Side-chain swaps in a minibinder against a PTS EIIB protein

The target is a PTS EIIB type-2 domain-containing protein from Bacillota.

Target sequence: MLKFVTVCGAGVGSSMMLRLYTQQILDSEQIDGTVEASDISSVSPNDYDVIITTSDFAERLRTNNNHIIRIDNMMDKEFLKSEILRVKNELGE

Starting binder sequence: SRIDGMMNFIGLDPIREVARELREKMGMSDDEVADDLADFVREQLNPTVPKKAVKAIILEIIAQ

Backbone model:
């Protein structure tokens, strides 16, 4: 089961919207995972397998044990889906 | 309206679900929720639409 977190620098709602879009993709692709929304100041990046975030935060959140998905256009759901599938494949799911 | 088209593109169910979470997890009022989500909608879709108009539509959506 994969653990995802969404981190966005905009308002609280934007991170929660990204979480919801991500969960919808996991459900539609039948990927076994959970998604949480967090903010840059409180997130614990080592607690998650996949971090979905904006380019501004990506390298600050990278660890040896996680994968980063960079998304700056949250409405580009096809891009988000393709990135989720890429990371799932890289993790052997 | 044009704003209605923007809301249909985002989806009414996502707007309502996030609004519920913001109220429950963050203790935000409907007004605060609509204000935050109006900024999101404008920034992602069309920043030239008046925020007040977008906010009013969001308030109607989350009241249902």
């Amino acid at each position: 089961m994969l653990k995802f977190v969404t981190v966005c620098g905009a308002g609280v709602g934007s991170s929660m919207m990204l979480r919801l879009y991500t969960q919808q993709i996991l459900d539609s692709e039948q990927i076994d995972g959970t998604v949480e929304a967090s903010d840059i100041s409180s997130v614990s990046p080592n607690d998650y397998d996949v971090i979905i975030t904006t380019s501004d935060f990506a390298e600050r959140l990278r660890t040896n044990n996680n994968h980063i998905i960079r998304i700056d256009n949250m409405m580009d759901k096809e891009f988000l889906k393709s990135e989720i599938l890429r990371v799932k494949n890289e993790l052997g799911e | 309206s044009r704003i209605d088209g923007m809301m249909n593109f985002i989806g009414l169910d996502p707007i309502r679900e996030v609004a519920r979470e913001l109220r429950e997890k963050m203790g935000m009022s409907d007004d605060e929720v609509a204000d935050d989500l109006a900024d999101f909608v404008r920034e992602q879709l069309n920043p030239t639409v008046p925020k007040k108009a977008v906010k009013a539509i969001i308030l109607e959506i989350i009241a249902q």

Nothing here comes from a binding experiment; every structure and outcome is a computed prediction.

Trial 1. Problem: What do p.Phe9Ile in helix 1 and p.Leu22Phe in helix 2 do to the starting binder? Solution: They are predicted to destabilize the complex, so the start remains the running best. Originally, binder Phe9 rests on target Met75, and binder Leu22 fits against target Val12, Gly13 and Met16. The variant cannot be placed reliably. A rigid ring may be too bulky at position 22, but either swap could be responsible.

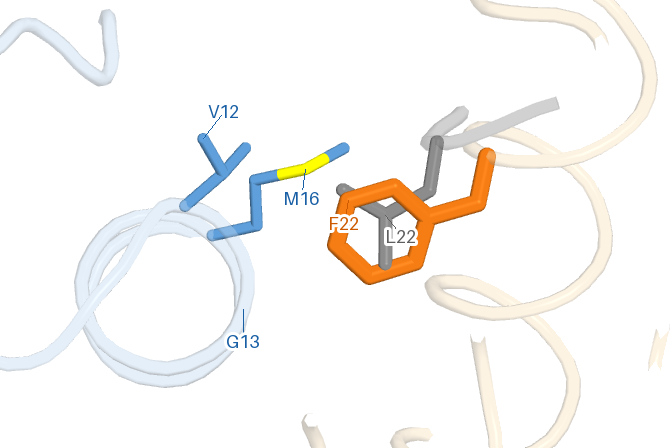
The p.Leu22Phe swap, with the old side chain gray, the new one orange, and target Val12, Gly13 and Met16 blue. Each close-up shows one of several predicted models, with close polar atoms joined by dashes; the discussion ignores those that don't recur across predictions.

Trial 2. Problem: How does the binder fare with p.Glu17Val and p.Glu21Tyr, both in helix 2? Solution: Destabilization is predicted, and neither is kept. Binder Glu17 lies against target Leu20, while binder Glu21 forms a salt bridge with target Arg19. Tyrosine cannot supply that charge, but the variant's contacts are uncertain and the loss cannot be pinned on the bridge.

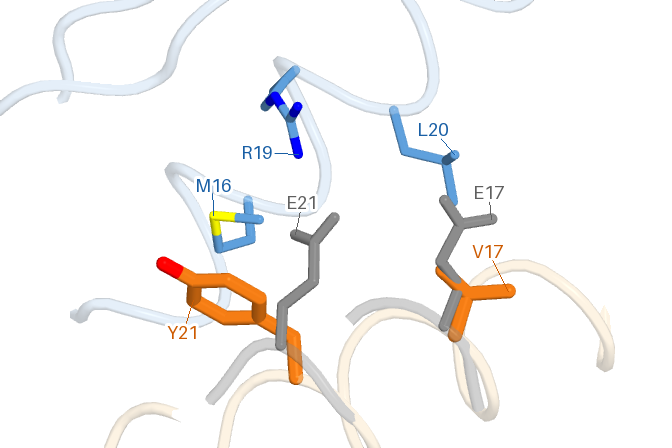
The p.Glu21Tyr and p.Glu17Val swaps beside target Met16, Arg19 and Leu20.

Trial 3. Problem: What if p.Glu21Asp alone shortens that acidic side chain? Solution: Predicted stability is about the same, and the running best keeps Glu21. Aspartate loses the salt bridge to target Arg19 and only grazes target Met16. This suggests that the bridge contributes little, at least while a negative charge remains nearby.

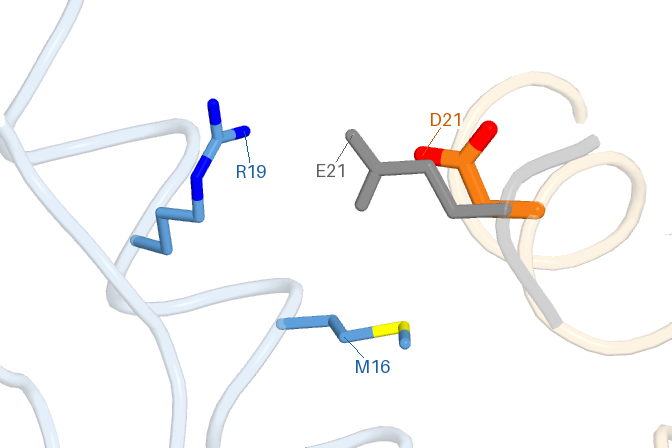
The p.Glu21Asp swap with target Met16 and Arg19.

Trial 4. Problem: What follows from p.Leu45Tyr in the binder's helix 3? Solution: The complex is predicted to be about as stable as before, so the swap is set aside. Binder Leu45 only brushes target Met75, and tyrosine finds no lasting partner. Apparently little is given up, and the larger ring adds nothing.

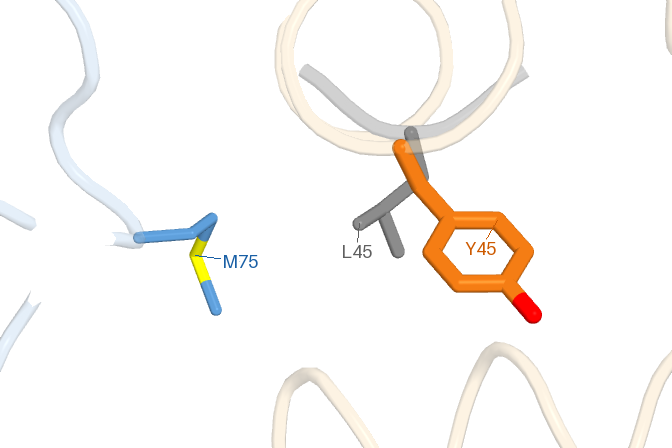
The p.Leu45Tyr swap near target Met75.

Trial 5. Problem: How does p.Phe40Ile, also in helix 3, affect the complex? Solution: It is predicted to destabilize it, and Phe40 stays. This binder ring sits against target Ser14 and Met17, whereas the isoleucine variant has no dependable bound arrangement. Both side chains are hydrophobic, so the ring's reach and flat shape probably matter.

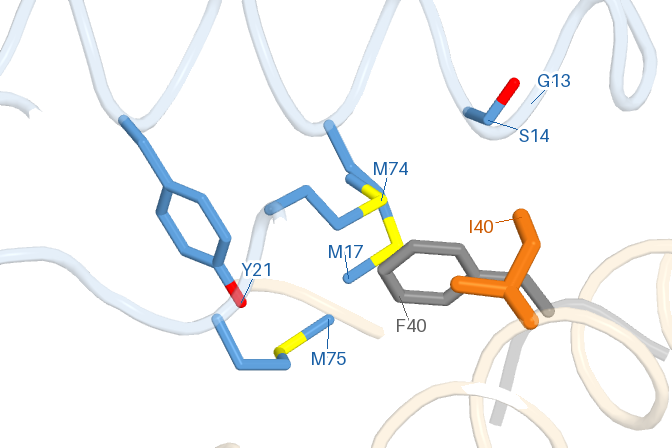
The p.Phe40Ile swap among target Gly13, Ser14, Met17, Tyr21, Met74 and Met75.

Trial 6. Problem: What happens when p.Lys25Thr in helix 2 accompanies p.Phe40Tyr? Solution: The pair is predicted to destabilize the complex and is dropped. Binder Lys25 has no regular target partner, and the variant's placement is unresolved. Tyrosine retains the ring that meets target Ser14 and Met17 but adds a hydroxyl, which may be costly to bury. Threonine, a poor helix former, could also contribute.

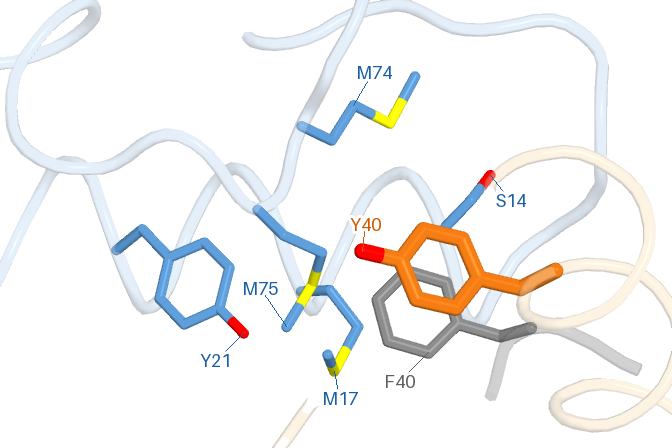
The p.Phe40Tyr swap with target Ser14, Met17, Tyr21, Met74 and Met75.

Trial 7. Problem: What is the effect of p.Pro14Phe with p.Leu22His in helix 2? Solution: The prediction is a destabilized complex, leaving the running best unchanged. Binder Pro14 touches target Leu20, and binder Leu22 covers target Val12, Gly13 and Met16. No trustworthy contacts emerge for the replacements. Polar histidine may suit that nonpolar patch poorly, though the added bulk at position 14 is another candidate.

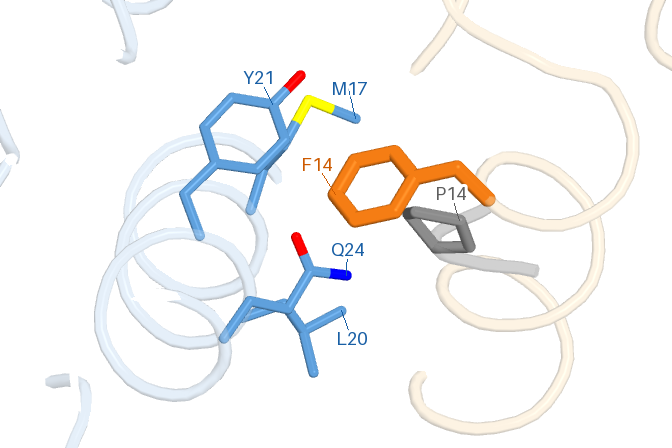
The p.Pro14Phe swap beside target Met17, Leu20, Tyr21 and Gln24.

Trial 8. Problem: What does p.Leu22Met do by itself? Solution: It is predicted to stabilize the complex and enters the running best. Like leucine, binder Met22 meets target Val12, Gly13 and Met16. Elsewhere, binder Met26 now reaches target Met16, and binder Asp36 gains packing against target Gly11 and a hydrogen bond to the backbone of target Val12. A flexible, unbranched chain may let the surfaces settle together in a way that leucine and the rings tried here do not.

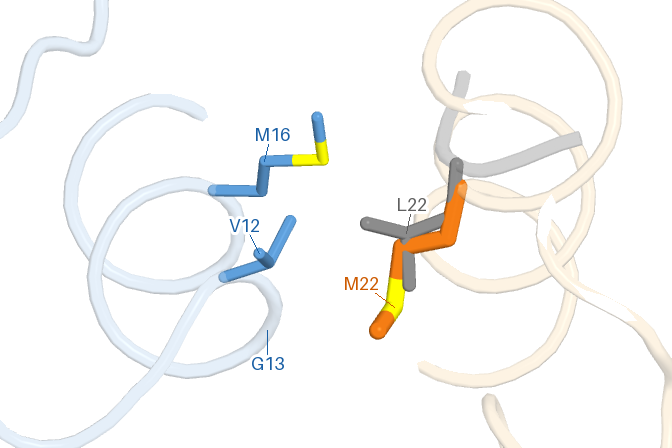
The p.Leu22Met swap with target Val12, Gly13 and Met16.

Trial 9. Problem: How do p.Asp36His and p.Phe40Asn in helix 3 compare with the running best? Solution: They are predicted to destabilize the complex greatly and are discarded. Binder Asp36 touches target Gly11 and hydrogen-bonds to the target backbone at Val12 and Gly13, while binder Phe40 contacts target Ser14, Met17 and Met74. The variant has no convincing docked position. Losing both a carboxylate suited to backbone amides and a large hydrophobic ring plausibly explains this, though their shares are unknown.

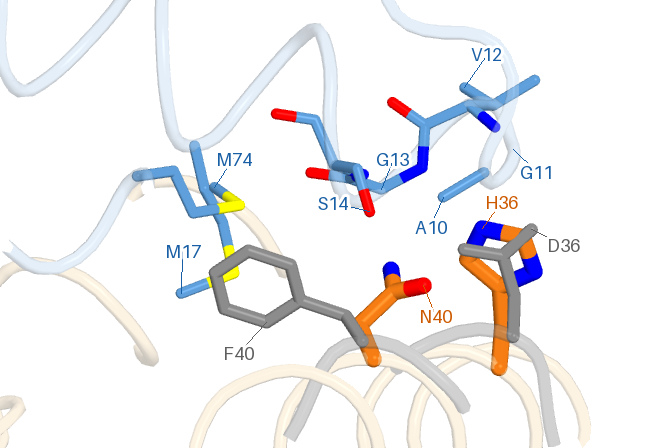
The p.Phe40Asn and p.Asp36His swaps with target residues including Gly11, Val12, Gly13, Ser14, Met17 and Met74.

Trial 10. Problem: What comes of combining p.Phe9Met in helix 1 with p.Leu45Ile in helix 3? Solution: Stabilization is predicted, and both are carried forward. Binder Ile45 nestles against target Met75, which leucine hardly reached. Binder Met9 only skims target Met75 and Lys77, giving up phenylalanine's firmer contact with the former, and the backbone of binder Ile10 gains a hydrogen bond to target Tyr21. The pair may improve the fit around target Met75, but neither swap earns the credit alone.

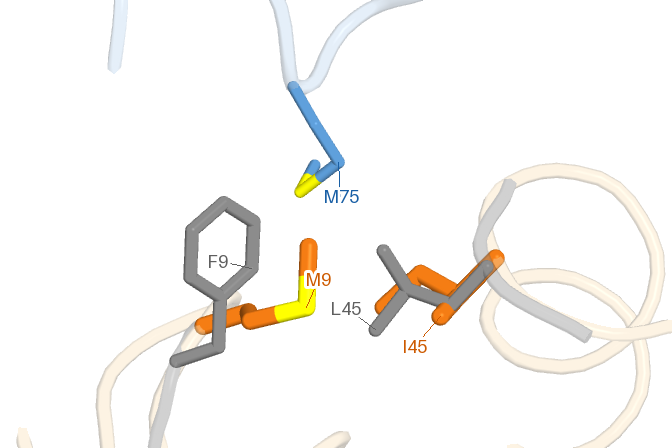
The p.Phe9Met and p.Leu45Ile swaps around target Met75.

Trial 11. Problem: How does the complex respond to p.Arg42Met in helix 3? Solution: Its predicted stability is essentially unchanged, and the binder keeps Arg42. Neither side chain engages the target consistently. Binder Met9 gains contact with target Met75 and binder Leu37 with target Met17, while binder Phe40 loses target Met74. These shifts may cancel or simply matter little.

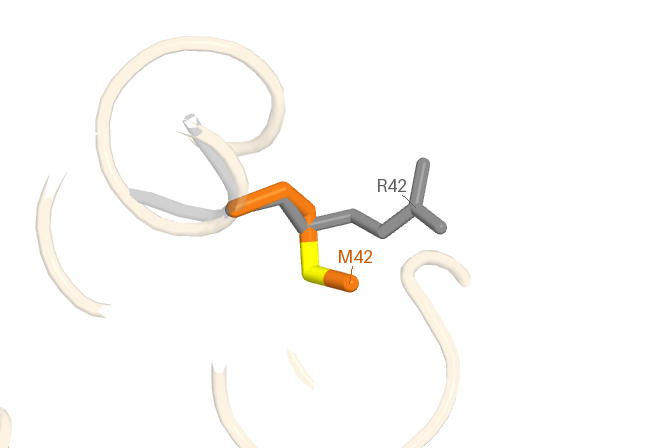
The p.Arg42Met swap, with no target residue near enough to draw.

Trial 12. Problem: What results from p.Met26Lys in helix 2 plus p.Ile57Arg in helix 4? Solution: Together they are predicted to stabilize the complex, and both join the running best. Binder Lys26 keeps methionine's contact with target Met16 and adds target Val12, presumably through its long hydrocarbon stem. Binder Ile10 also picks up target Met17. Position 57 has no sustained target contact before or after, but an indirect contribution cannot be excluded.

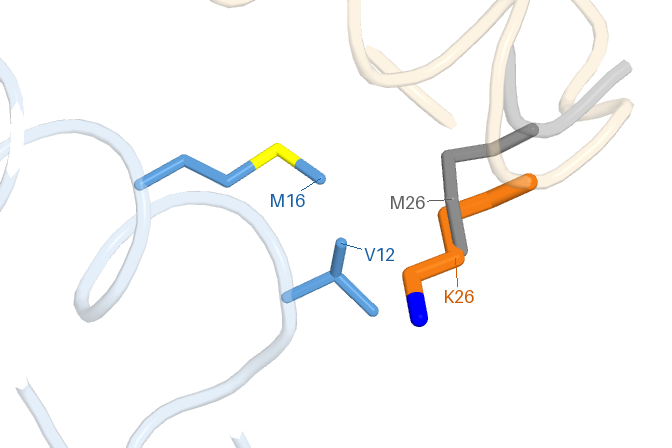
The p.Met26Lys swap beside target Val12 and Met16.

Trial 13. Problem: What does p.Val41Ala in helix 3 change? Solution: This swap is predicted to stabilize the complex and is retained. Neither residue holds onto the target, so direct contacts do not explain the result. Binder Met9, however, now leans on target Met75 and hydrogen-bonds through its backbone to target Lys77. Alanine is smaller and favors helices more than valine, which may help the binder settle.

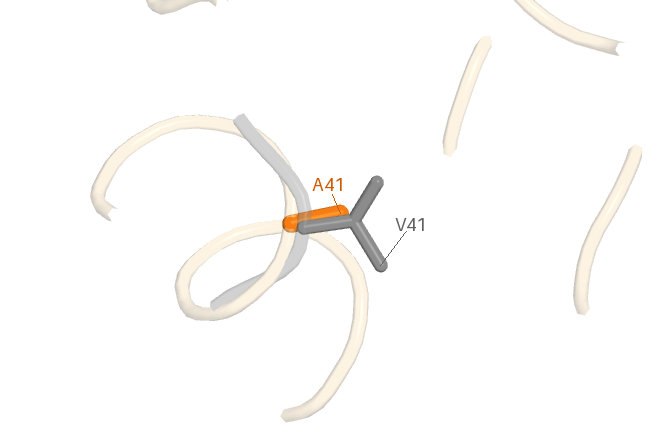
The p.Val41Ala swap, with no target residue within drawing range.

Trial 14. Problem: Where do p.Ile10Ser in helix 1 and p.Phe40Gln in helix 3 leave the design? Solution: A large destabilization is predicted, so the running best stands. Binder Ile10 and Phe40 both press against target Met17 and Met75; the former also bonds through its backbone to target Tyr21, and the latter touches target Ser14. With the swaps, no reliable binding geometry appears. Smaller polar side chains probably cover those methionines poorly, although the individual effects are not separated.

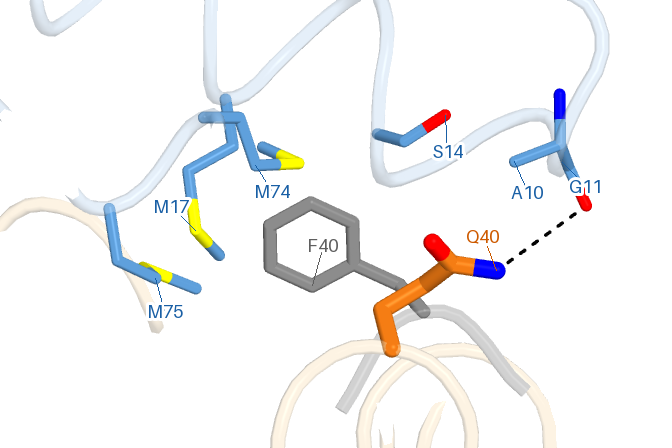
The p.Phe40Gln swap among target Ala10, Gly11, Ser14, Met17, Met74 and Met75.

Trial 15. Problem: What about p.Ile10Met, paired with p.Asp35Ser in helix 3? Solution: The pair is roughly neutral for predicted stability and is not adopted. Binder Met10 keeps the contact with target Met17 and the backbone hydrogen bond to target Tyr21, but loses target Met75. Binder Leu37 gains target Met17, while position 35 has no steady partner either way. Position 10 seems to tolerate another sizable hydrophobic residue.

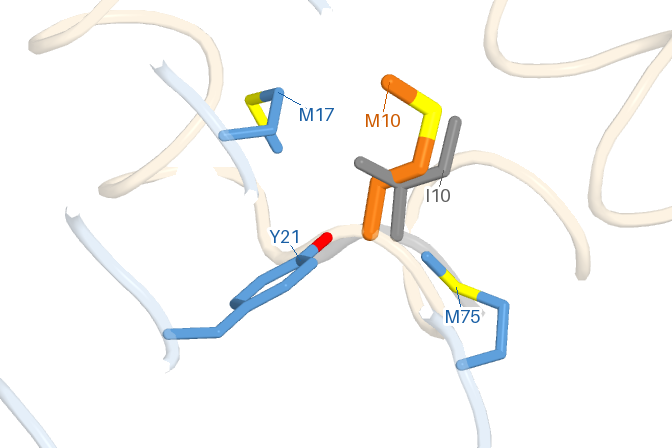
The p.Ile10Met swap with target Met17, Tyr21 and Met75.

Trial 16. Problem: How does p.Ile45Pro in helix 3 fare? Solution: It is predicted to destabilize the complex severely, so the binder keeps Ile45. Proline gives up the contact with target Met75, and binder Gln44 loses both its packing against target Met74 and its hydrogen bond to that residue's backbone. Tyrosine at position 45 also lacked a contact, yet was neutral in an earlier design. The likelier cause is therefore proline distorting the helix and displacing its neighbor.

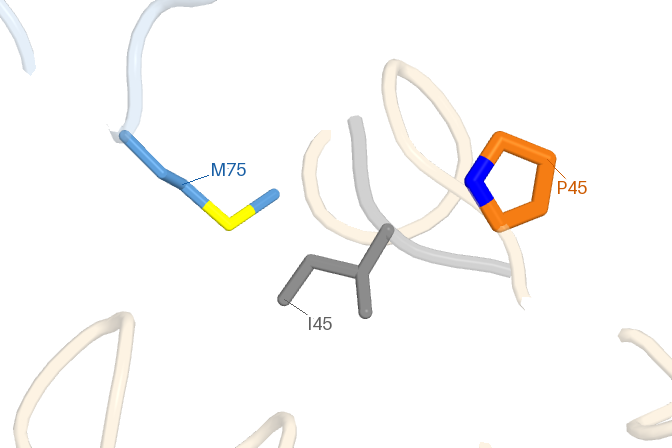
The p.Ile45Pro swap near target Met75.

Trial 17. Problem: What happens with p.Val18Tyr and p.Lys26Tyr in helix 2? Solution: They are predicted to destabilize the complex markedly, and neither is kept. Binder Val18 touches target Met16, Met17 and Leu20; tyrosine keeps the methionines but trades the leucine for target Gly13. Binder Tyr26 loses lysine's hold on target Val12 and Met16. Although binder Leu37 gains target Met17, binder Ile10 parts from target Met17 and Met75, and binder Pro14 from target Leu20. Bulk at position 18 may wedge the surfaces apart, but either swap could contribute.

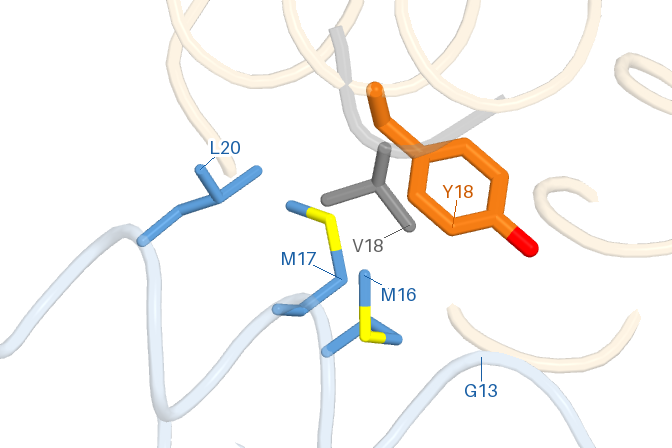
The p.Val18Tyr swap with target Gly13, Met16, Met17 and Leu20.

The overall best design comes from trial 13 and carries p.Phe9Met, p.Leu22Met, p.Met26Lys, p.Val41Ala, p.Leu45Ile and p.Ile57Arg. Its complex is predicted to be far more stable than the starting one, and its interface is modelled with confidence.

Final binder sequence: SRIDGMMNMIGLDPIREVAREMREKKGMSDDEVADDLADFAREQINPTVPKKAVKARILEIIAQ

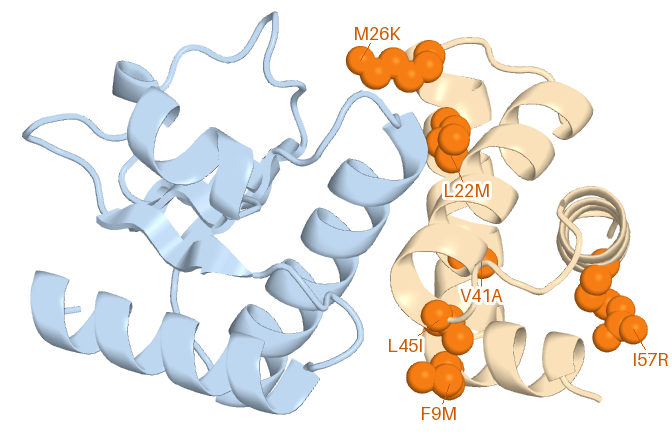
The whole final complex, with the target pale blue, the binder pale orange, and side chains that differ from the start as orange spheres.

The predictions favor hydrophobic cover for the target's methionine-rich face. On the binder, that means phenylalanine at 40 and isoleucine or methionine at 10 against target Met17, with binder Met9 and Ile45 together around target Met75. Near target Val12 and Met16, they favor flexible methionine at binder position 22, alongside compact valine at 18 and a long chain such as lysine at 26, tested only with Arg57. Away from direct contact, alanine is preferred to valine at 41.

The favored designs also keep hydrogen bonds from binder Asp36 to the target backbone at Val12 and Gly13, and from binder Gln44 to the backbone of target Met74, while the salt bridge to target Arg19 appears less important. The predictions argue against replacing binder Phe40 or putting proline at 45. Less certainly, since the evidence comes from paired swaps, they disfavor rings at 14, 18, 22 and 26, serine at 10 and histidine at 36.